# Side-chain substitutions in a minibinder against a proteasome β subunit

The target is a β subunit of the proteasome, the cell's protein-degrading complex. The binder is an 88-residue minibinder.

Target sequence: MAGGMECLIGMKFDSFVILAHDNSAGRSVLMMKQDQDKLVRLDDRLGMVVCGEAGDTAYFGEYIQKNVALYRVRNGYELSPHAAANFTRLELAESIRSRSPQAVNLLLGGFDAKEAKTHLYYLDYLGTMADVPYGAHGYGSYFTLGTLDRYHRPDMSEEEGVHLLEKCVREIQLRFLINLASFSYYIISTEGFSDRRIITVGDIKTADKMTSETPAAMATS

Starting binder: GDARAEHQQAFAEIIRAVQRMLLRMFQEGLFDDTEEASRFRRAIERELLREFERHGGDADELRERAREIRRRNLREYLGDDAFEDFLD

Co-folded model of the target and the binder:
Amino acid sequence: MAGGMECLIGMKFDSFVILAHDNSAGRSVLMMKQDQDKLVRLDDRLGMVVCGEAGDTAYFGEYIQKNVALYRVRNGYELSPHAAANFTRLELAESIRSRSPQAVNLLLGGFDAKEAKTHLYYLDYLGTMADVPYGAHGYGSYFTLGTLDRYHRPDMSEEEGVHLLEKCVREIQLRFLINLASFSYYIISTEGFSDRRIITVGDIKTADKMTSETPAAMATS
Amino acid sequence: GDARAEHQQAFAEIIRAVQRMLLRMFQEGLFDDTEEASRFRRAIERELLREFERHGGDADELRERAREIRRRNLREYLGDDAFEDFLD
């Protein structure tokens, strides 16, 4: 049995998208293995972070990746982020009606070079798709969406976006208190993907706290 | 420590049970569409997250409250007759 709990966070900005995930894997919340990459790259400026049943996430991620690549080869141009999201949703919707539903949740996003525009889509295993400025899956979604509602602005810089992500991670740690050692994130822009970056628990600077939004009691759970 | 880890593991098991319930409800045609199913899922999970936060360190209490939350939400959604039929 997969014993880990998972969290996905996504944020869309005017010129870039952040896709983030916790690094837990395996059967133990004590986390002897804490470095699992949950990003699936679909194209040069398009990716998704996935979570769910372990076998399902690997299979489904690879399936979508291969079909997006095949589309590009057959047609001579890449799928748009919207088209990739709709294909992914259709596959999830067909899966729920099958004998072996794929229990996968995901955030799909990136930069559409033709439109010069960022996109972020929330998808769940029940076949829902929503175009969102930010989204989350898993145990941290309750704690982070309020913070994102309050602080997210589309015109944030990459540094500001990463600081917002760090605040979300800290709120998860303070309130949910799982054996979560780290999160990974990627920045996707017209330049493509950043390298994989890590946020470890304790790296969040005190100067970044949002005192007007986080009551002292909530910050010390 | 061990109580916290046990509490977190119980929450993961509870979420998986909700997933199984929702998949069964969907396959039995009990939702009008996927959006309705997803709203129902999110409402239950939000309530469960609140209980997880409230009862840290007590996995047995969490399991009992989760059962109550799941049954109440299911009954409210389906109505009394369909709820009893669904329970087996």
């Amino acid at each position: 049995m997969a014993g880990g709990m998972e969290c996905l966070i996504g944020m869309k900005f005017d010129s870039f998208v952040i896709l983030a995930h916790d690094n837990s894997a395996g059967r133990s919340v004590l986390m002897m293995k804490q470095d699992q990459d949950k990003l699936v790259r679909l194209d040069d400026r398009l990716g998704m972070v996935v979570c769910g049943e372990a076998g399902d996430t690997a299979y489904f991620g690879e399936y979508i990746q291969k079909n997006v690549a095949l589309y590009r080869v057959r047609n001579g141009y890449e799928l748009s982020p919207h088209a990739a999201a709709n294909f992914t949703r259709l596959e999830l919707a067909e899966s729920i009606r099958s004998r072996s539903p794929q229990a996968v949740n995901l955030l799909l996003g990136g930069f559409d070079a033709k439109e010069a525009k960022t996109h972020l889509y929330y998808l769940d295993y029940l076949g829902t798709m929503a175009d969102v400025p930010y989204g989350a899956h898993g145990y941290g979604s309750y704690f982070t969406l309020g913070t994102l509602d309050r602080y997210h602005r589309p015109d944030m810089s990459e540094e500001e976006g990463v600081h917002l992500l760090e605040k979300c991670v800290r709120e998860i740690q303070l309130r949910f208190l799982i054996n979560l050692a780290s999160f990974s994130y990627y920045i996707i822009s017209t330049e493509g993907f950043s390298d994989r970056r890590i946020i470890t628990v304790g790296d969040i600077k005190t100067a970044d706290k949002m005192t007007s939004e986080t009551p002292a009691a909530m910050a010390t759970s | 420590g061990d109580a916290r880890a046990e509490h977190q593991q119980a929450f993961a098991e509870i979420i998986r049970a909700v997933q199984r319930m929702l998949l069964r409800m969907f396959q039995e045609g009990l939702f009008d569409d996927t959006e309705e199913a997803s709203r129902f899922r999110r409402a239950i999970e939000r309530e469960l997250l609140r209980e997880f936060e409230r009862h840290g360190g007590d996995a047995d209490e969490l399991r009992e409250r989760a059962r109550e939350i799941r049954r109440r939400n299911l009954r409210e959604y389906l109505g009394d007759d369909a709820f009893e039929d669904f329970l087996d």

The site includes the target's helical Ile96, a strand-and-loop segment from Asp124 to Thr128, and a region around Tyr139, Tyr142 and Arg175. Two binder helices lie against it. All structures and outcomes here come from computation, not measurement. Each trial makes substitutions in the parent sequence, meaning the best binder so far.

## Trial 1: F26L

Binder Phe26, in helix 1, packs against target Ile96. With F26L, the variant and the parent sequence are predicted to bind about equally. Leucine keeps that contact, suggesting that a smaller hydrophobic group suffices, although binder Gln27 loses its hydrogen bond to the backbone of target Ser98. The substitution is not kept.

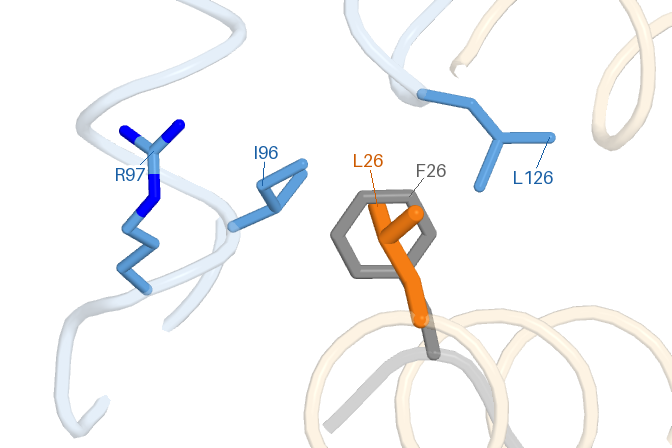
F26L beside target Ile96, Arg97 and Leu126, with the old side chain gray, the new one orange and target residues blue. Throughout, dashed lines are the polar contacts of just the one model drawn; the description keeps to bonds found in a majority of the models.

## Trial 2: E35T and A37G

In helix 2, Glu35 and Ala37 only graze target Thr128 and Leu126, respectively. The double variant loses predicted affinity and is discarded. The contacts remain marginal and do not explain the loss. Threonine and glycine both favor helices less than the residues they replace, which may matter.

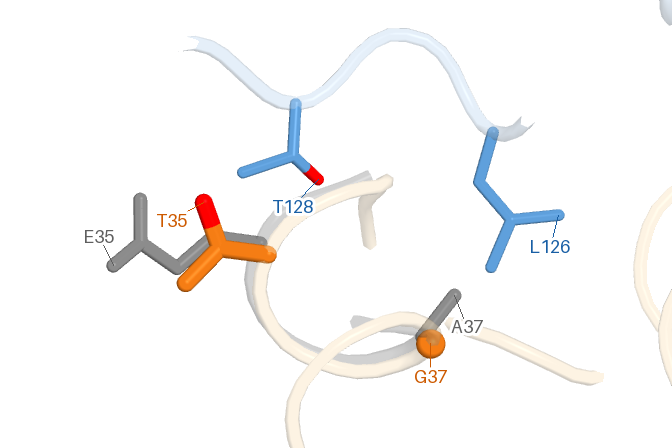
E35T and A37G with target Leu126 and Thr128.

## Trial 3: R4H, Q8L and L49I

In helix 1, Arg4 rests on target Leu177 and Gln8 makes only glancing contacts. Leu49, in helix 2, packs against target Tyr139 and Tyr142. With these substitutions, the modelled binder ends up binding about as well as before, and none is kept.

His4 adds a hydrogen bond to the target's Phe176 backbone, Leu8 meets target Phe176 and Ile178, and Ile49 trades Tyr139 for Phe143. Binder Arg16 also approaches target Arg27, and repulsion may offset any gains.

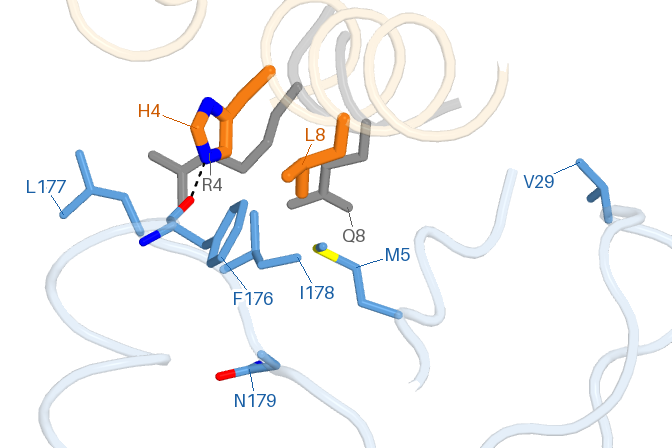
Q8L and R4H near target Phe176, Leu177 and Ile178.

## Trial 4: Q19R and R41L

Gln19, in helix 1, lies against target Tyr125. Arg41, in helix 2, forms a salt bridge with target Asp124 and packs against Tyr125 and Leu126. Under this pair, computed affinity moves downward, and the parent sequence stays.

The variant cannot be placed reliably, so its contacts are unknown. Leucine cannot form the salt bridge, a plausible cause, but the two substitutions are not separated.

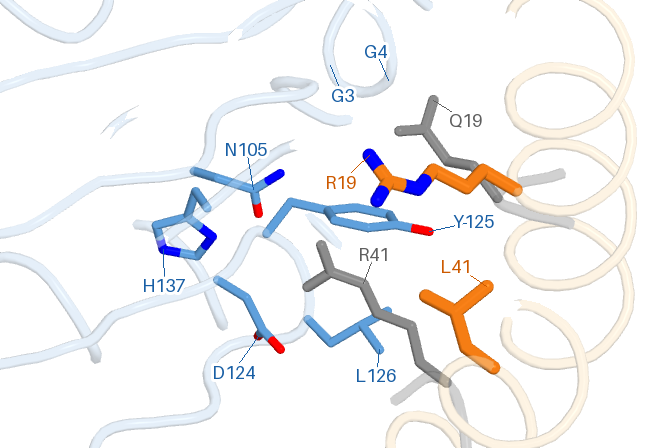
Q19R and R41L with target Asp124, Tyr125 and Leu126.

## Trial 5: S38D

Ser38, in helix 2, hydrogen-bonds to target Asp124 and Thr128. The S38D variant is predicted to bind more weakly than the parent sequence and is dropped. Both bonds disappear, and the new carboxylate sits near that of Asp124. Repulsion probably compounds the loss of a small hydrogen-bond donor.

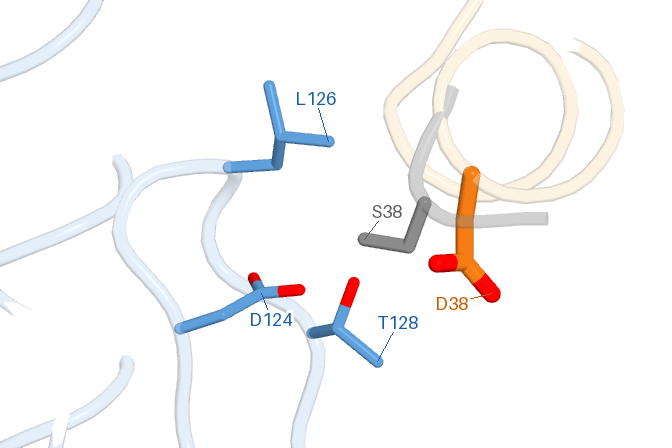
S38D beside target Asp124, Leu126 and Thr128.

## Trial 6: R50Q

Arg50, in helix 2, leans on target Tyr142. The R50Q variant roughly keeps its predicted affinity. Glutamine makes no lasting contact with the target, so the arginine's packing seems dispensable. The parent sequence is unchanged.

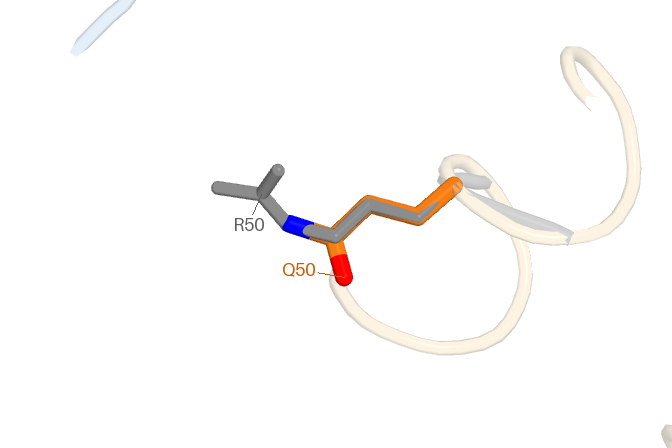
R50Q, with the old binder laid onto the new pose and no target residue close enough to draw.

## Trial 7: A12N, L23Q and L49F

In helix 1, Ala12 brushes target Met5, while Leu23 packs against target Ile96 and Tyr125. Leu49 contacts target Tyr139 and Tyr142. With all three replaced, the modelled binder ends up binding better and becomes the parent sequence.

Asn12 packs against Met5, Gln23 trades Tyr125 for Pro101, and Phe49 adds target Gly138 to the two tyrosines. Binder Phe11 and Phe52 also settle onto target Gly4 and Met5, respectively. A broad aromatic ring plausibly suits the tyrosine-rich surface, although no substitution can be credited alone.

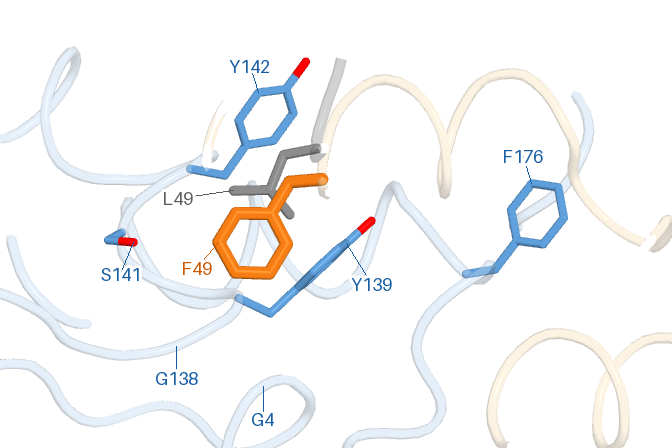
L49F among target Gly138, Tyr139 and Tyr142.

## Trial 8: Q27N, R41K and F49H

Gln27, in helix 1, hydrogen-bonds to the target backbone at Ile96 and Ser98. Arg41 pairs with target Asp124 and now also bonds to Tyr122, while Phe49 covers target Gly138, Tyr139 and Tyr142. Under these substitutions, predicted affinity moves downward, so none is kept.

The shorter Asn27 reaches only Ile96, Lys41 keeps the salt bridge but loses Tyr122, and His49 retains only Tyr139. Each conservative replacement gives something up, and any could contribute.

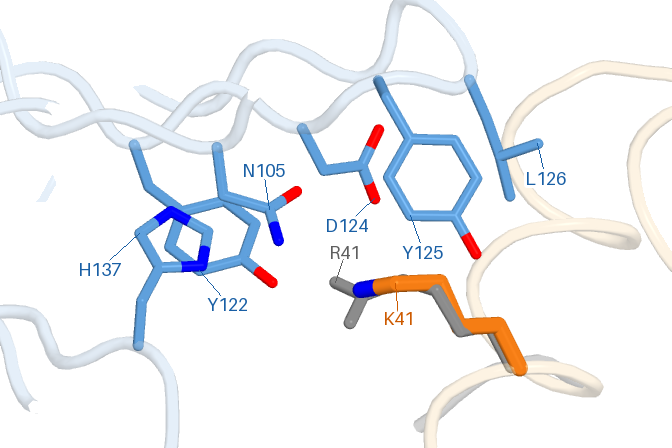
R41K near target Tyr122, Asp124, Tyr125 and Leu126.

## Trial 9: R46N, R50G and E53L

In helix 2, Arg46 packs against target Tyr142, which Arg50 now only skims. Binder Glu53 contacts target Phe143 and forms a salt bridge with Arg175. The triple variant and the parent sequence are predicted to bind about equally, and the parent sequence stays.

Asn46 hardly reaches Tyr142, Gly50 has no stable contact, and Leu53 moves onto target Phe176. Binder Phe49 loses Gly138 but gains Phe143 and Phe176. Hydrophobic packing may compensate for the missing salt bridge.

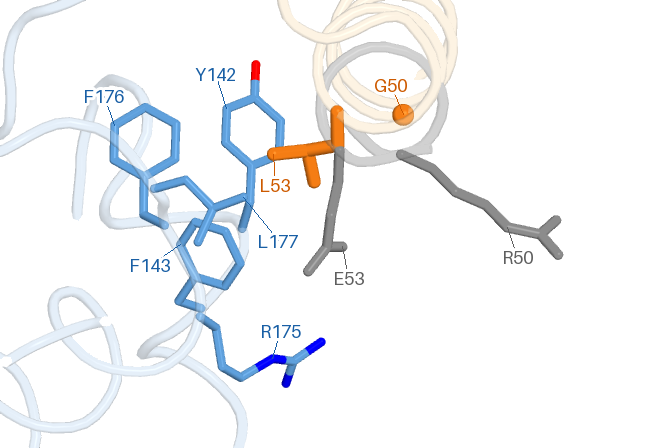
E53L and R50G near target Tyr142, Phe143, Arg175 and Phe176.

## Trial 10: F49E

Binder Phe49 lies against target Gly138, Tyr139 and Tyr142. The F49E variant loses a great deal of predicted affinity and is discarded.

Glutamate hydrogen-bonds to the target backbone from Gly140 to Tyr142 and to the Ser141 side chain, but leaves Gly138 and Tyr139. Binder Phe11 and Ile15 also lose target Gly4. The new bonds probably cannot repay the lost packing and the cost of removing water from a charge.

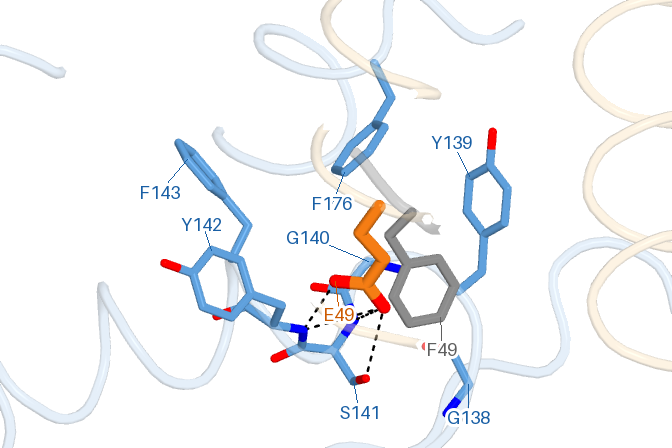
F49E beside the target segment from Gly138 to Phe143, and Phe176.

## Trial 11: Q19F, Q23I and A37T

Gln19 contacts target Tyr125 and hydrogen-bonds to the Ala2 backbone. Gln23 lies on target Ile96 and Pro101, and Ala37 grazes Leu126. With this set, the modelled binder ends up binding about as well as before, and the parent sequence stands.

Phe19 spreads onto target Pro101, Gln102 and Ala103, Ile23 adds Tyr125, and Thr37 packs against Leu126. The extra packing may merely balance the lost hydrogen bond.

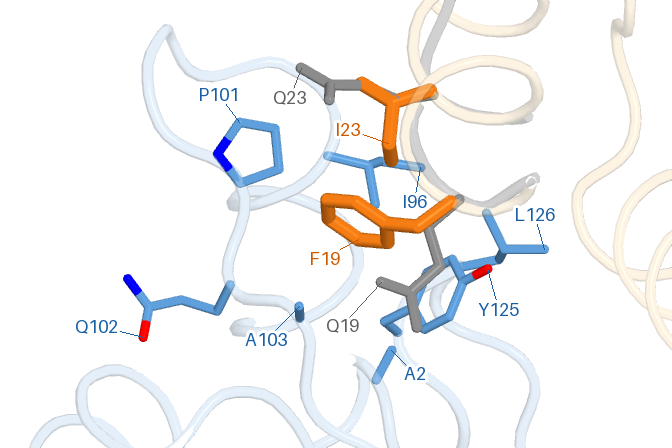
Q19F and Q23I near target Ile96, Pro101, Ala103 and Tyr125.

## Trial 12: R4K, Q19E and F52W

Arg4 brushes target Phe176, Gln19 meets target Ala2 and Tyr125, and Phe52, in helix 2, packs against target Met5 and Tyr139. Under these substitutions, computed affinity moves sharply downward, and all are discarded.

Lys4 remains peripheral, Glu19 loses the Ala2 bond, and Trp52 abandons both partners for Phe176. Binder Phe11 and Ile15 again lose target Gly4. The larger ring may fit poorly, or the new charge may be unwelcome; the trial cannot distinguish these.

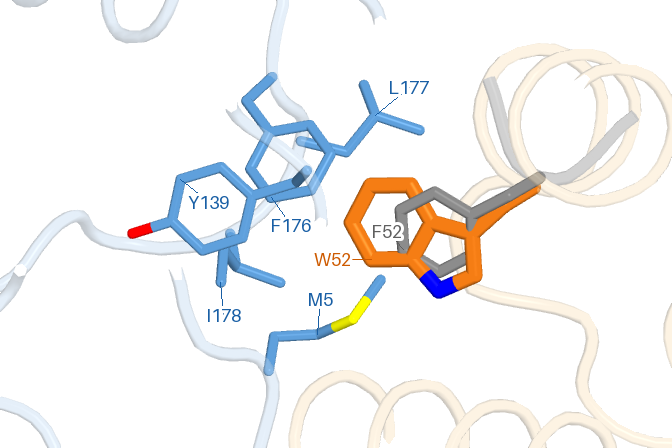
F52W near target Met5, Tyr139 and Phe176.

## Trial 13: F26L

In the current parent sequence, Phe26 packs against target Ile96 and Arg97. The F26L variant is predicted to bind more tightly and becomes the parent sequence.

Leucine keeps Ile96 and exchanges Arg97 for Leu126, joining two aliphatic target side chains. It made no such link in trial 1, where it was neutral. The substitutions from trial 7 may have shifted how the helix sits, changing which side chain fits best.

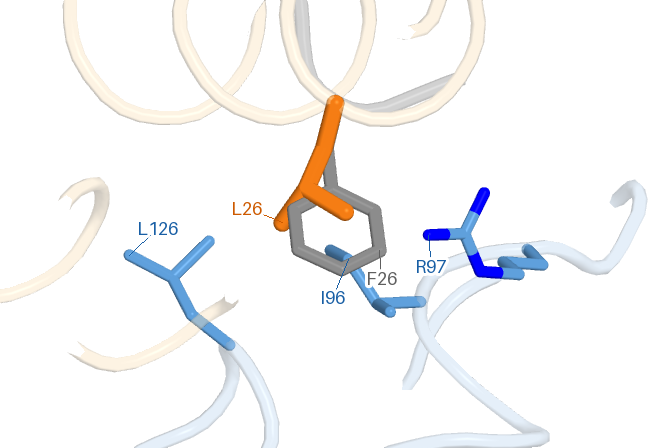
F26L with target Ile96, Arg97 and Leu126.

## Trial 14: A5L and N12A

In helix 1, Ala5 has no persistent target contact, and Asn12 now only brushes target Ala2 and Met5. The double variant loses predicted affinity and is dropped. Leu5 grazes target Ile178 and Ala12 packs against Met5, so the contacts offer no clear explanation.

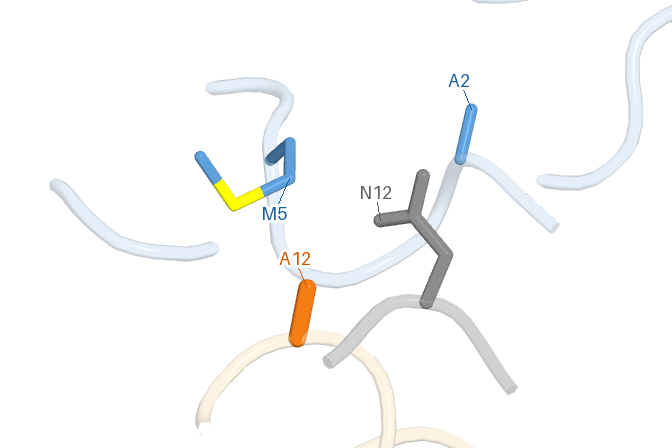
N12A beside target Ala2 and Met5.

## Trial 15: Q19R and T34H

Gln19 packs against target Tyr125. Thr34, in helix 2, contacts target Leu126 and bonds to Thr128 through its own backbone. With this pair, the modelled binder ends up binding better, and both substitutions are kept.

Arg19 keeps Tyr125, adds Ala103 and forms a salt bridge with the target's Glu53. His34 packs against target Ala93, Leu126 and Gly127 and hydrogen-bonds to the Leu126 backbone. Either or both may help. Arginine's acceptance here suggests that R41L caused the loss in trial 4, although the parent sequences differ.

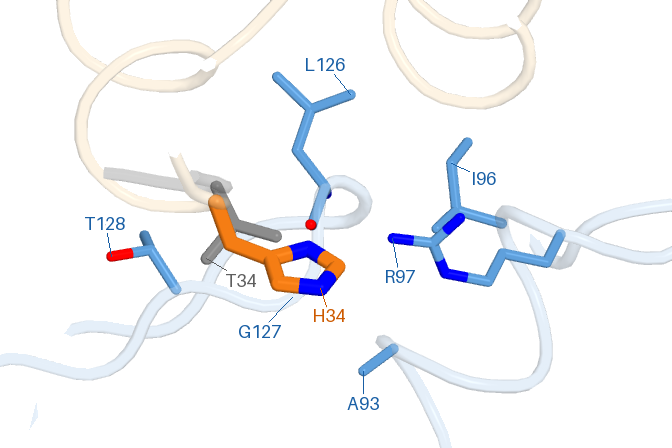
T34H near target Ala93, Leu126, Gly127 and Thr128.

## The resulting design

The best design carries A12N, Q19R, L23Q, F26L, T34H and L49F. It is predicted to bind far better than the starting binder, with a confidently modelled interface.

Final binder: GDARAEHQQAFNEIIRAVRRMLQRMLQEGLFDDHEEASRFRRAIERELFREFERHGGDADELRERAREIRRRNLREYLGDDAFEDFLD

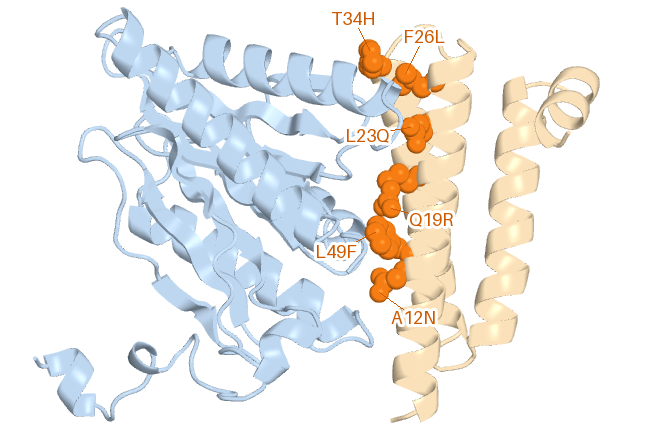
The final complex, with the target pale blue, the binder pale orange and side chains that differ from the start as orange spheres.

## What this target wants

The predictions favor hydrophobic packing at two patches. Binder Phe49 and Phe52 cover the region around target Tyr139, Tyr142 and Met5, while Leu26 links target Ile96 and Leu126. The leucine's advantage depends on the surrounding sequence.

Around the target's acidic residues, they favor donors and positive charges: a small, neutral Ser38 and a long Arg41 at Asp124, and Arg19 at target Glu53. Binder Gln27 reaches the target backbone from Ile96 to Ser98, and His34 combines packing with a backbone bond at Leu126. Support for positions 19, 27, 34, 41 and 52 comes from combined substitutions and is less certain. Position 50 appears tolerant.

The predictions most clearly disfavor acidic side chains at binder positions 38 and 49. More tentatively, they argue against replacing Arg41, shortening Gln27, enlarging Phe52, placing glutamate at 19, or weakening helix 2 around positions 35 and 37.